The target is a domain from a Saprospira grandis protein annotated as containing a colicin D immunity protein domain. The binder is a 116-residue nanobody, numbered sequentially rather than by an antibody scheme. All structures and outcomes described here are computed predictions, unverified by measurement.

Target sequence: MLKKIATDINRLADMIWGEDYYDETEIDEFATAIDVDLGLYQLDSRKRYDPELEELRLKFIKILADWESIR

Starting nanobody: QVQLQESGGGLVQAGGSLRLSCAASGNIRSIQATGWYRQAPGKEREFVAGIAREKTDYADSVKGRFTISRDNAKNTVYLQMNSLKPEDTAVYYCAALLKYTGTLYWGQGTQVTVSS

This is the structural model for those sequences.
Amino acid sequence: MLKKIATDINRLADMIWGEDYYDETEIDEFATAIDVDLGLYQLDSRKRYDPELEELRLKFIKILADWESIR
Amino acid sequence: QVQLQESGGGLVQAGGSLRLSCAASGNIRSIQATGWYRQAPGKEREFVAGIAREKTDYADSVKGRFTISRDNAKNTVYLQMNSLKPEDTAVYYCAALLKYTGTLYWGQGTQVTVSS
Repeated sequence: MLKKIATDINRLADMIWGEDYYDETEIDEFATAIDVDLGLYQLDSRKRYDPELEELRLKFIKILADWESIR
Repeated sequence: QVQLQESGGGLVQAGGSLRLSCAASGNIRSIQATGWYRQAPGKEREFVAGIAREKTDYADSVKGRFTISRDNAKNTVYLQMNSLKPEDTAVYYCAALLKYTGTLYWGQGTQVTVSS
């Protein structure tokens, strides 16, 4: 699960900043899918304090903030 | 700040059904995911089921018997509990996970008692 989330976060960054064009709807839909997976993973109390999860969460939040600032 | 109100707990015979409700109010647009948890006497609180948008997840012990769902018009998350067993006896809590901070807001809990 964390490997998939990490891969998807990197792909989201590439969709926003990469060479290929994606419209806002495509970016928003993909960001939403990451948010859903991250949220469900965080609900498991055994995994909530995982430092790798925390790093991915902070990276995702920064990408979303940057995206919001330019759209 | 989010407020959560659980309801629907009670006493039921083994094999029976109950539906729990978790009504959310306040800054509900900040909720990333909603979960149900339970705590039996002398045990740690454990994850039961979670929902984010249309995706759901369940603890192995409840798969096939419990269903989590959401009514967006009422800002309410439900836990349908079927084929109840005495081991399901616990206080059930709903919790909302907030975007960005990852903060959990908890309800006050509702007692479910399953008699044999």

The site is mostly helical. Target residues V36, G39, L40 and L43 form a nonpolar strip bordered by Q42 and the acidic D35, D37 and D44, with R57, F60, I61 and L64 on another helical stretch. Each trial is compared with the parent, the best design up to that point.

Trial 1 is Q32->S + D57->K. In simulations of the complex, this variant is predicted to bind more favorably than the starting design. In CDR1, serine keeps a hydrogen bond to target D35 but gives up the glutamine's backbone bond and packing. In CDR2, binder D57 has no steady contact, whereas lysine packs against target D44 and forms a salt bridge with it. Other contacts shift too, with binder Y37 and L97 settling on target L43. Charge reversal beside an acidic residue is a plausible source of the gain, although neither swap is tested alone. Both enter the parent.

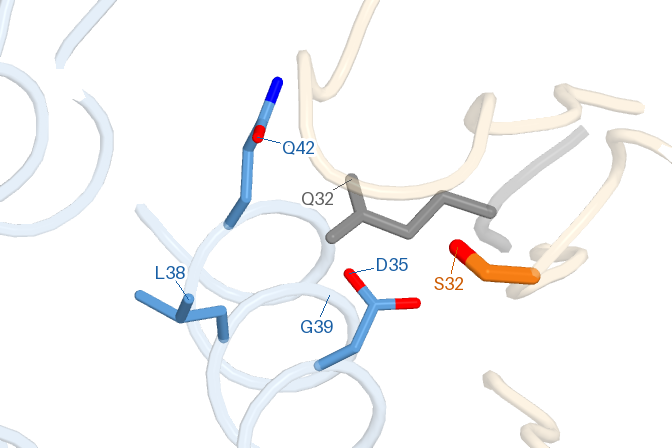
Q32->S near target D35, G39 and Q42, with the old side chain in gray, the new one in orange and target residues in blue. Throughout, dashed lines are the polar contacts of just the one model drawn; the text follows the consensus of the predictions, so the two can differ.

Trial 2 is G35->D + A52->S. The predicted verdict is a severely impaired binder, for which no reliable binding geometry emerges. In the parent, binder G35 in CDR1 grazes target L43, and A52 in CDR2 rests on target V36 and L40. Both swaps bring polar groups to the nonpolar strip, where they may shed water without finding a partner. Either could be responsible.

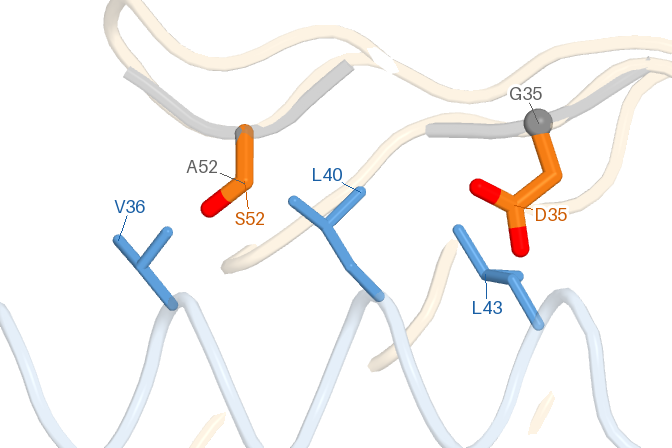
G35->D + A52->S laid onto the parent's pose, with target V36, L40 and L43.

Trial 3 is G35->N + L97->T. The mutant is expected to bind far less avidly than the parent, and the model cannot place it with confidence. Binder L97 in CDR3 normally covers target G39, Q42 and L43. Threonine is shorter and more polar, while asparagine adds bulk where glycine has none. Lost packing and crowding are both possible, and the pair does not separate them.

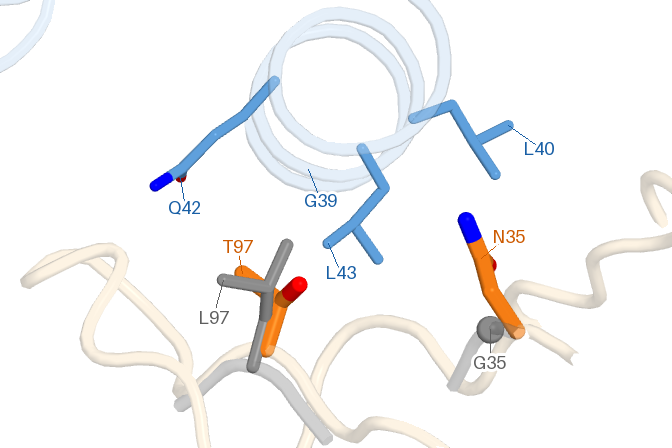
G35->N + L97->T with target G39, L40, Q42 and L43.

Trial 4 is K57->P. In simulations, the variant is predicted to bind less favorably than the parent. Proline reaches target L40 but loses the lysine's packing and salt bridge with target D44, and binder K55 slips off target V36. This supports a role for the positive charge, though proline may also strain the backbone.

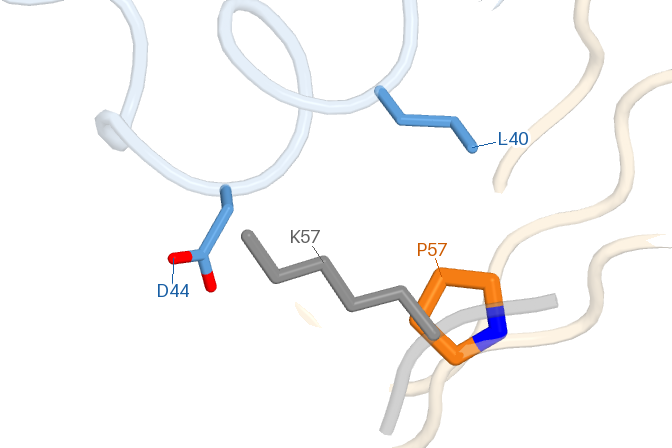
K57->P with target L40 and D44.

Trial 5 is G50->M. The computed result is a much weaker binder with no dependable pose. Binder G50, in CDR2, lies just within reach of target L40 and L43. Methionine suits leucines chemically, so the likelier problem is space: glycine may be what lets the two surfaces approach closely.

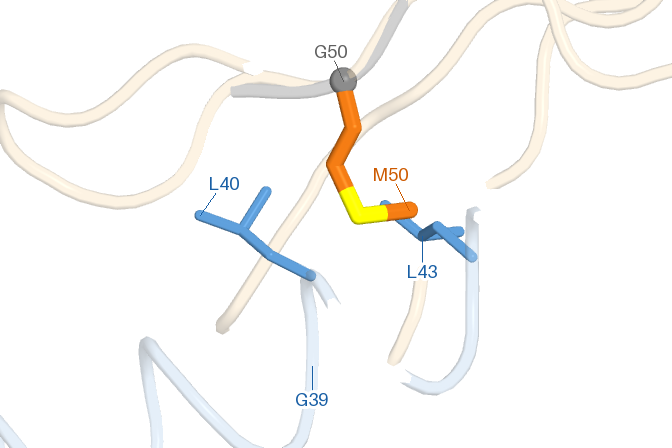
G50->M laid onto the parent's pose, with target G39, L40 and L43.

Trial 6 is I51->M + T101->D. This mutant is predicted to bind far less avidly than the parent and finds no convincing position on the target. Binder I51 in CDR2 only brushes target L40, as T101 in CDR3 does target R57 and I61. Such slight contacts do not explain the loss. Methionine might disturb the nanobody's own packing, or aspartate might sit poorly against the isoleucine despite the nearby arginine.

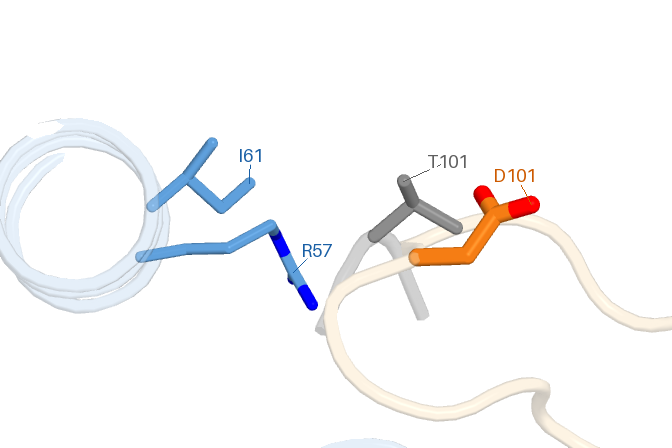
T101->D with target R57 and I61.

Trial 7 is L97->Y. The variant is computed to bind much less favorably than the parent, without a trustworthy pose. Here the leucine that covers target G39, Q42 and L43 is changed alone. A rigid aromatic ring with a hydroxyl probably cannot fit the space that leucine fills against the helix.

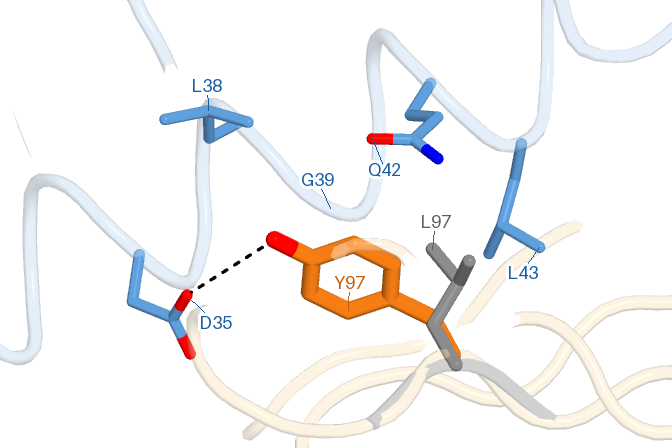
L97->Y with target D35, G39, Q42 and L43.

Trial 8 is G50->N + R53->Q. The prediction is a greatly impaired binder whose placement is uncertain. In the parent, R53 in CDR2 forms a salt bridge with target E29 and lies across target T32 and V36. Glutamine removes that charge, while asparagine puts an amide beside target L40 and L43. The result with G50->M makes position 50 a suspect, but this pair cannot prove it.

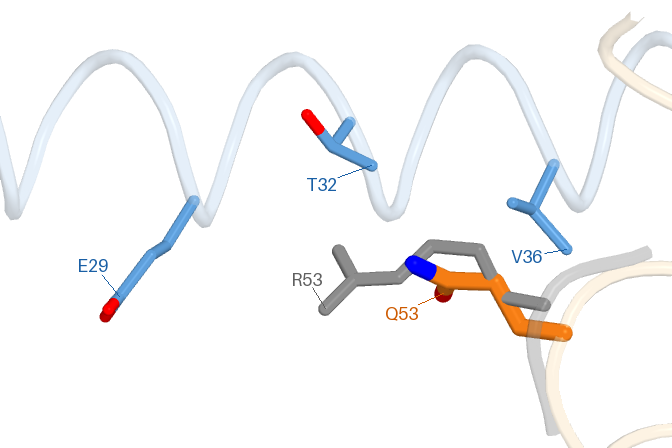
R53->Q with target E29, T32 and V36.

Trial 9 is G102->P. The mutant is expected to bind less avidly than the parent. The backbone of this CDR3 glycine hydrogen-bonds to target Q42; proline, which has no amide hydrogen, instead packs against target R57. Binder T101 takes over a backbone bond to Q42, but binder L97 leaves target L43 and binder Y100 loses its backbone bond to target D35. The rigid ring appears to rearrange the loop at a net cost.

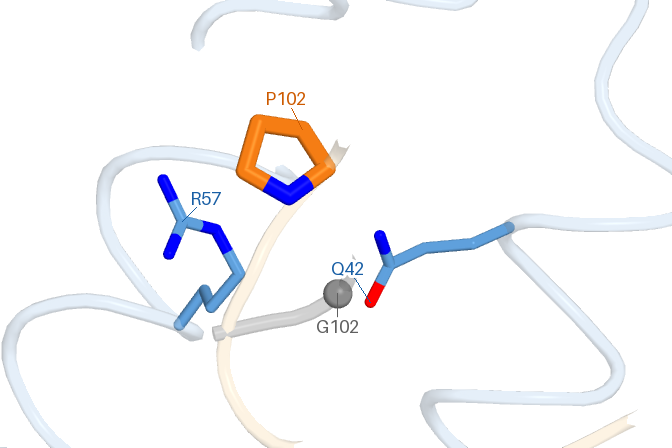
G102->P with target Q42 and R57.

Trial 10 is Y100->R. In simulations, the variant is predicted to bind less favorably than the parent. The CDR3 tyrosine packs against target D35, F60 and L64 and makes backbone hydrogen bonds to target D35 and R57. Arginine keeps those bonds and the L64 contact and adds a salt bridge to D35, but no longer packs on D35 or F60. Binder K55 also loses target V36. The ring's packing seems to be worth more here than an extra charge pair.

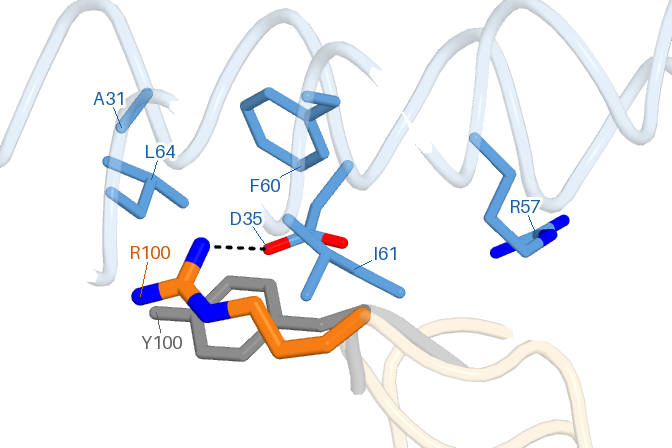
Y100->R with target D35, R57, F60 and L64.

Trial 11 is G50->Y. The modelled verdict is a severely weakened binder with no credible docking arrangement. Aliphatic, polar and aromatic replacements have now all accompanied large losses at this position, the polar one as part of a pair. Their common feature is bulk, which suggests that there is little room opposite target L40 and L43.

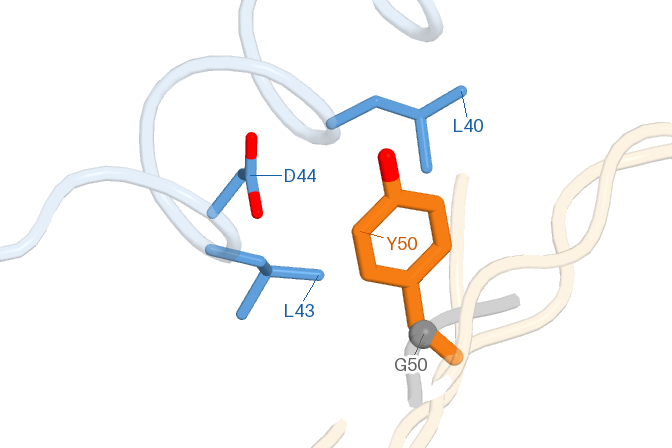
G50->Y with target L40, L43 and D44.

Trial 12 is K99->N. The mutant is predicted to bind far less avidly than the parent. Both lysine and asparagine at this CDR3 position make only marginal contact with target D35, and the changes appear elsewhere. Binder A33 gains target L43, but binder L97 loses it, binder Y100 loses its backbone bond to D35, and binder R53 loses its salt bridge to target E29. The lysine may support the loop's shape or attract the acidic surface from a distance.

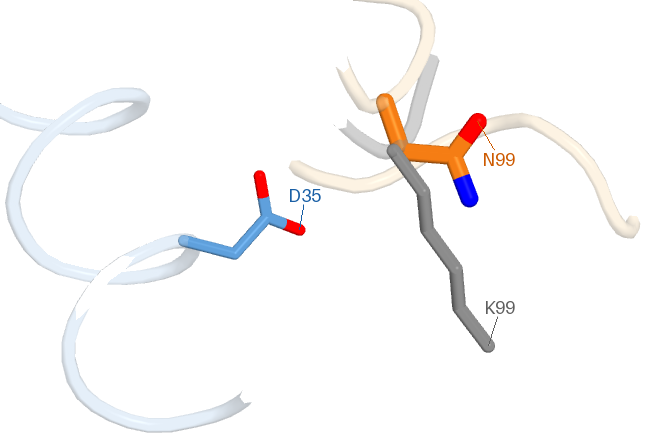
K99->N with target D35.

Trial 13 is K99->T. The variant is computed to bind less favorably than the parent, though the drop is smaller than with asparagine. Threonine likewise only skims target D35, and no other contact changes. Both replacements remove a positive charge near an acidic residue, which would fit a longer-range electrostatic role for the lysine.

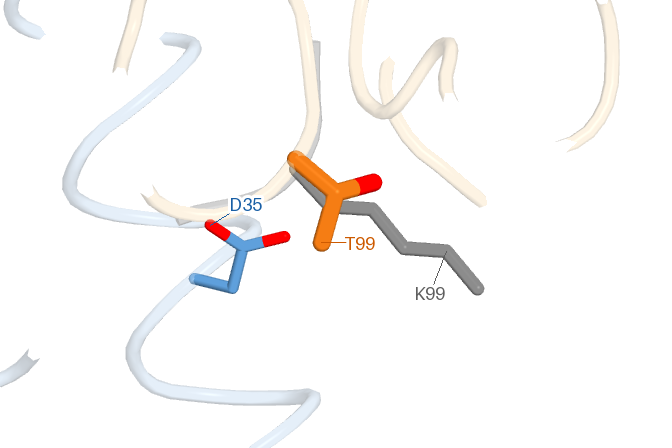
K99->T with target D35.

Trial 14 is I28->T. The computed verdict is an improved binder. Neither residue at this CDR1 position contacts the target steadily, so the interface offers no explanation. A smaller, more polar side chain may simply suit the loop better. The swap joins the parent.

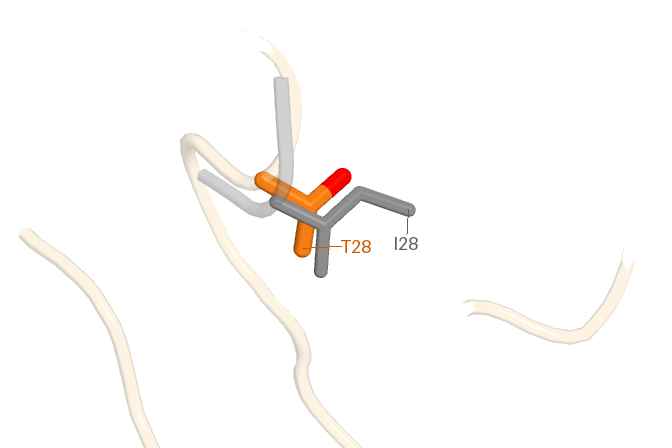
I28->T, with no target residue close enough to be drawn.

Trial 15 is R53->G. The mutant is expected to bind about as well as the parent. Glycine gives up the salt bridge to target E29 and the packing on target T32, keeping only a glancing contact with target V36. These interactions evidently contribute little overall, which points further toward G50->N as the problem in trial 8. The parent retains R53.

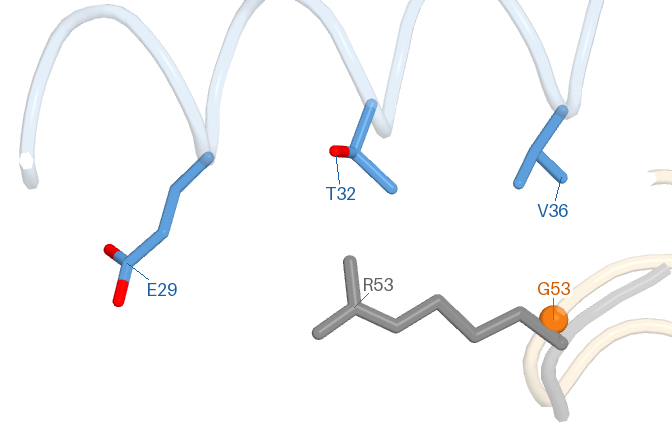
R53->G with target E29, T32 and V36.

Trial 16 is L104->E. In simulations, the variant is predicted to bind more favorably than the parent. The CDR3 leucine has no steady partner in the parent, whereas glutamate hydrogen-bonds to target Q42. Binder R53 loses its salt bridge to target E29, which already looks dispensable. The gain plausibly comes from turning an idle nonpolar side chain into an acceptor for the glutamine's amide. The swap is carried forward.

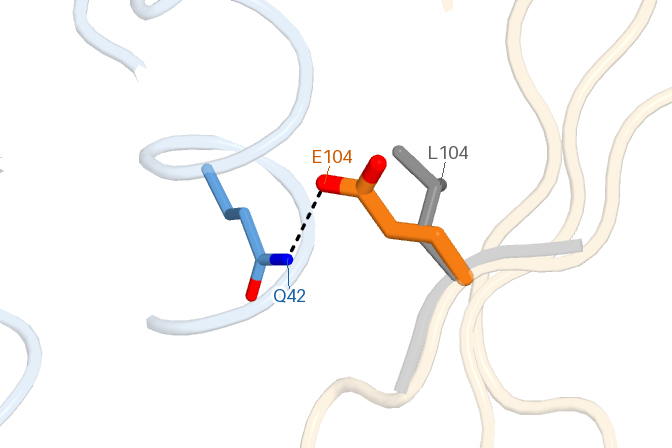
L104->E with target Q42.

Trial 17 is A33->T + G35->T. The predicted result is a heavily impaired binder that adopts no well-defined pose. In CDR1, binder A33 sits against target G39 and binder G35 lies near target L43. Two branched side chains could hold the nanobody away from the helix. Every variant that enlarges position 35 fares badly, but each carries a second swap, so its own share remains unknown.

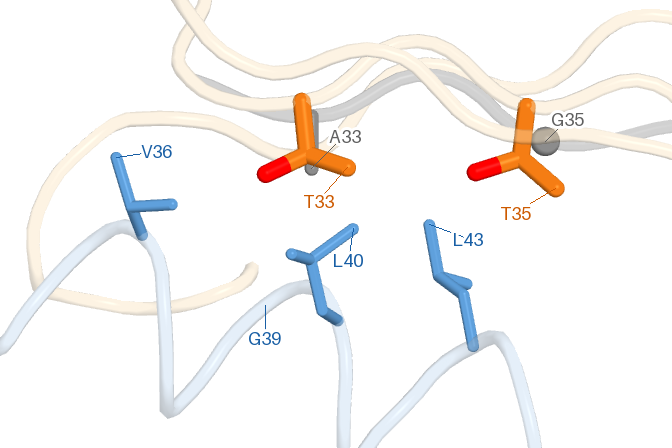
A33->T + G35->T with target V36, G39, L40 and L43.

Trial 18 is A52->V + L97->G. The mutant is expected to bind far less avidly than the parent. Valine extends the alanine's packing from target V36 and L40 to G39 and L43, but glycine abandons all the leucine's contacts. Binder A33 also loses target G39, framework F47 loses target D44, and binder K55 loses its salt bridge to target D37, while framework R45 comes near the like-charged target R48. A cavity at position 97, a shift forced by valine, or both could account for this.

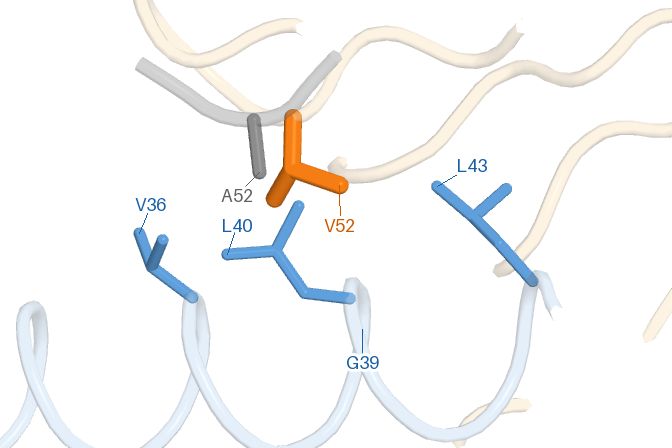
A52->V with target V36, G39, L40 and L43.

The best design is that of trial 16, which carries I28->T + Q32->S + D57->K + L104->E. It has a confidently modelled interface and is predicted to bind far better than the starting nanobody.

Final sequence: QVQLQESGGGLVQAGGSLRLSCAASGNTRSISATGWYRQAPGKEREFVAGIAREKTKYADSVKGRFTISRDNAKNTVYLQMNSLKPEDTAVYYCAALLKYTGTEYWGQGTQVTVSS

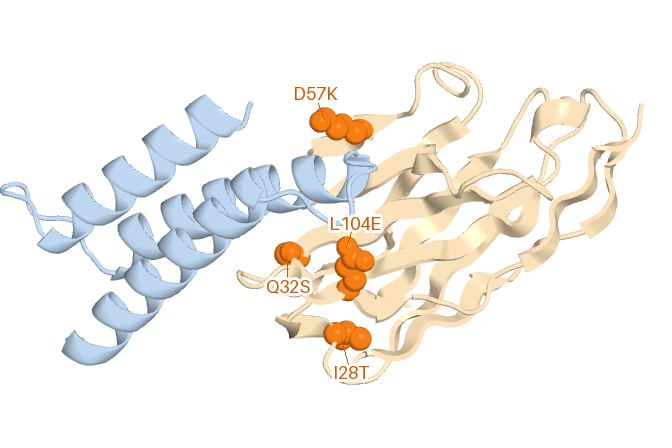
The whole final complex, with the target in pale blue, the binder in pale orange and side chains that differ from the start as orange spheres.

The predictions favor a close nonpolar fit over target V36, G39, L40 and L43, provided by binder L97, A33 and A52 and the framework aromatics Y37 and F47. They favor glycine at binder position 50 and, less certainly, small residues at 33, 35 and 52. In CDR3, they prefer an aromatic ring at 100 against target F60 and L64, lysine at 99, and glycine at 102 with its backbone bonded to target Q42.

Around this center, the favored design matches the target's polar groups: binder K57 pairs with target D44, K55 with target D37, S32 with target D35 and E104 with target Q42. Binder position 53 tolerates losing its side chain, and position 28 prefers threonine to isoleucine for no evident interfacial reason. The predictions argue against added bulk or polarity facing the nonpolar strip, proline at binder positions 57 and 102, neutral replacements for K99, and trading the Y100 ring for a salt bridge.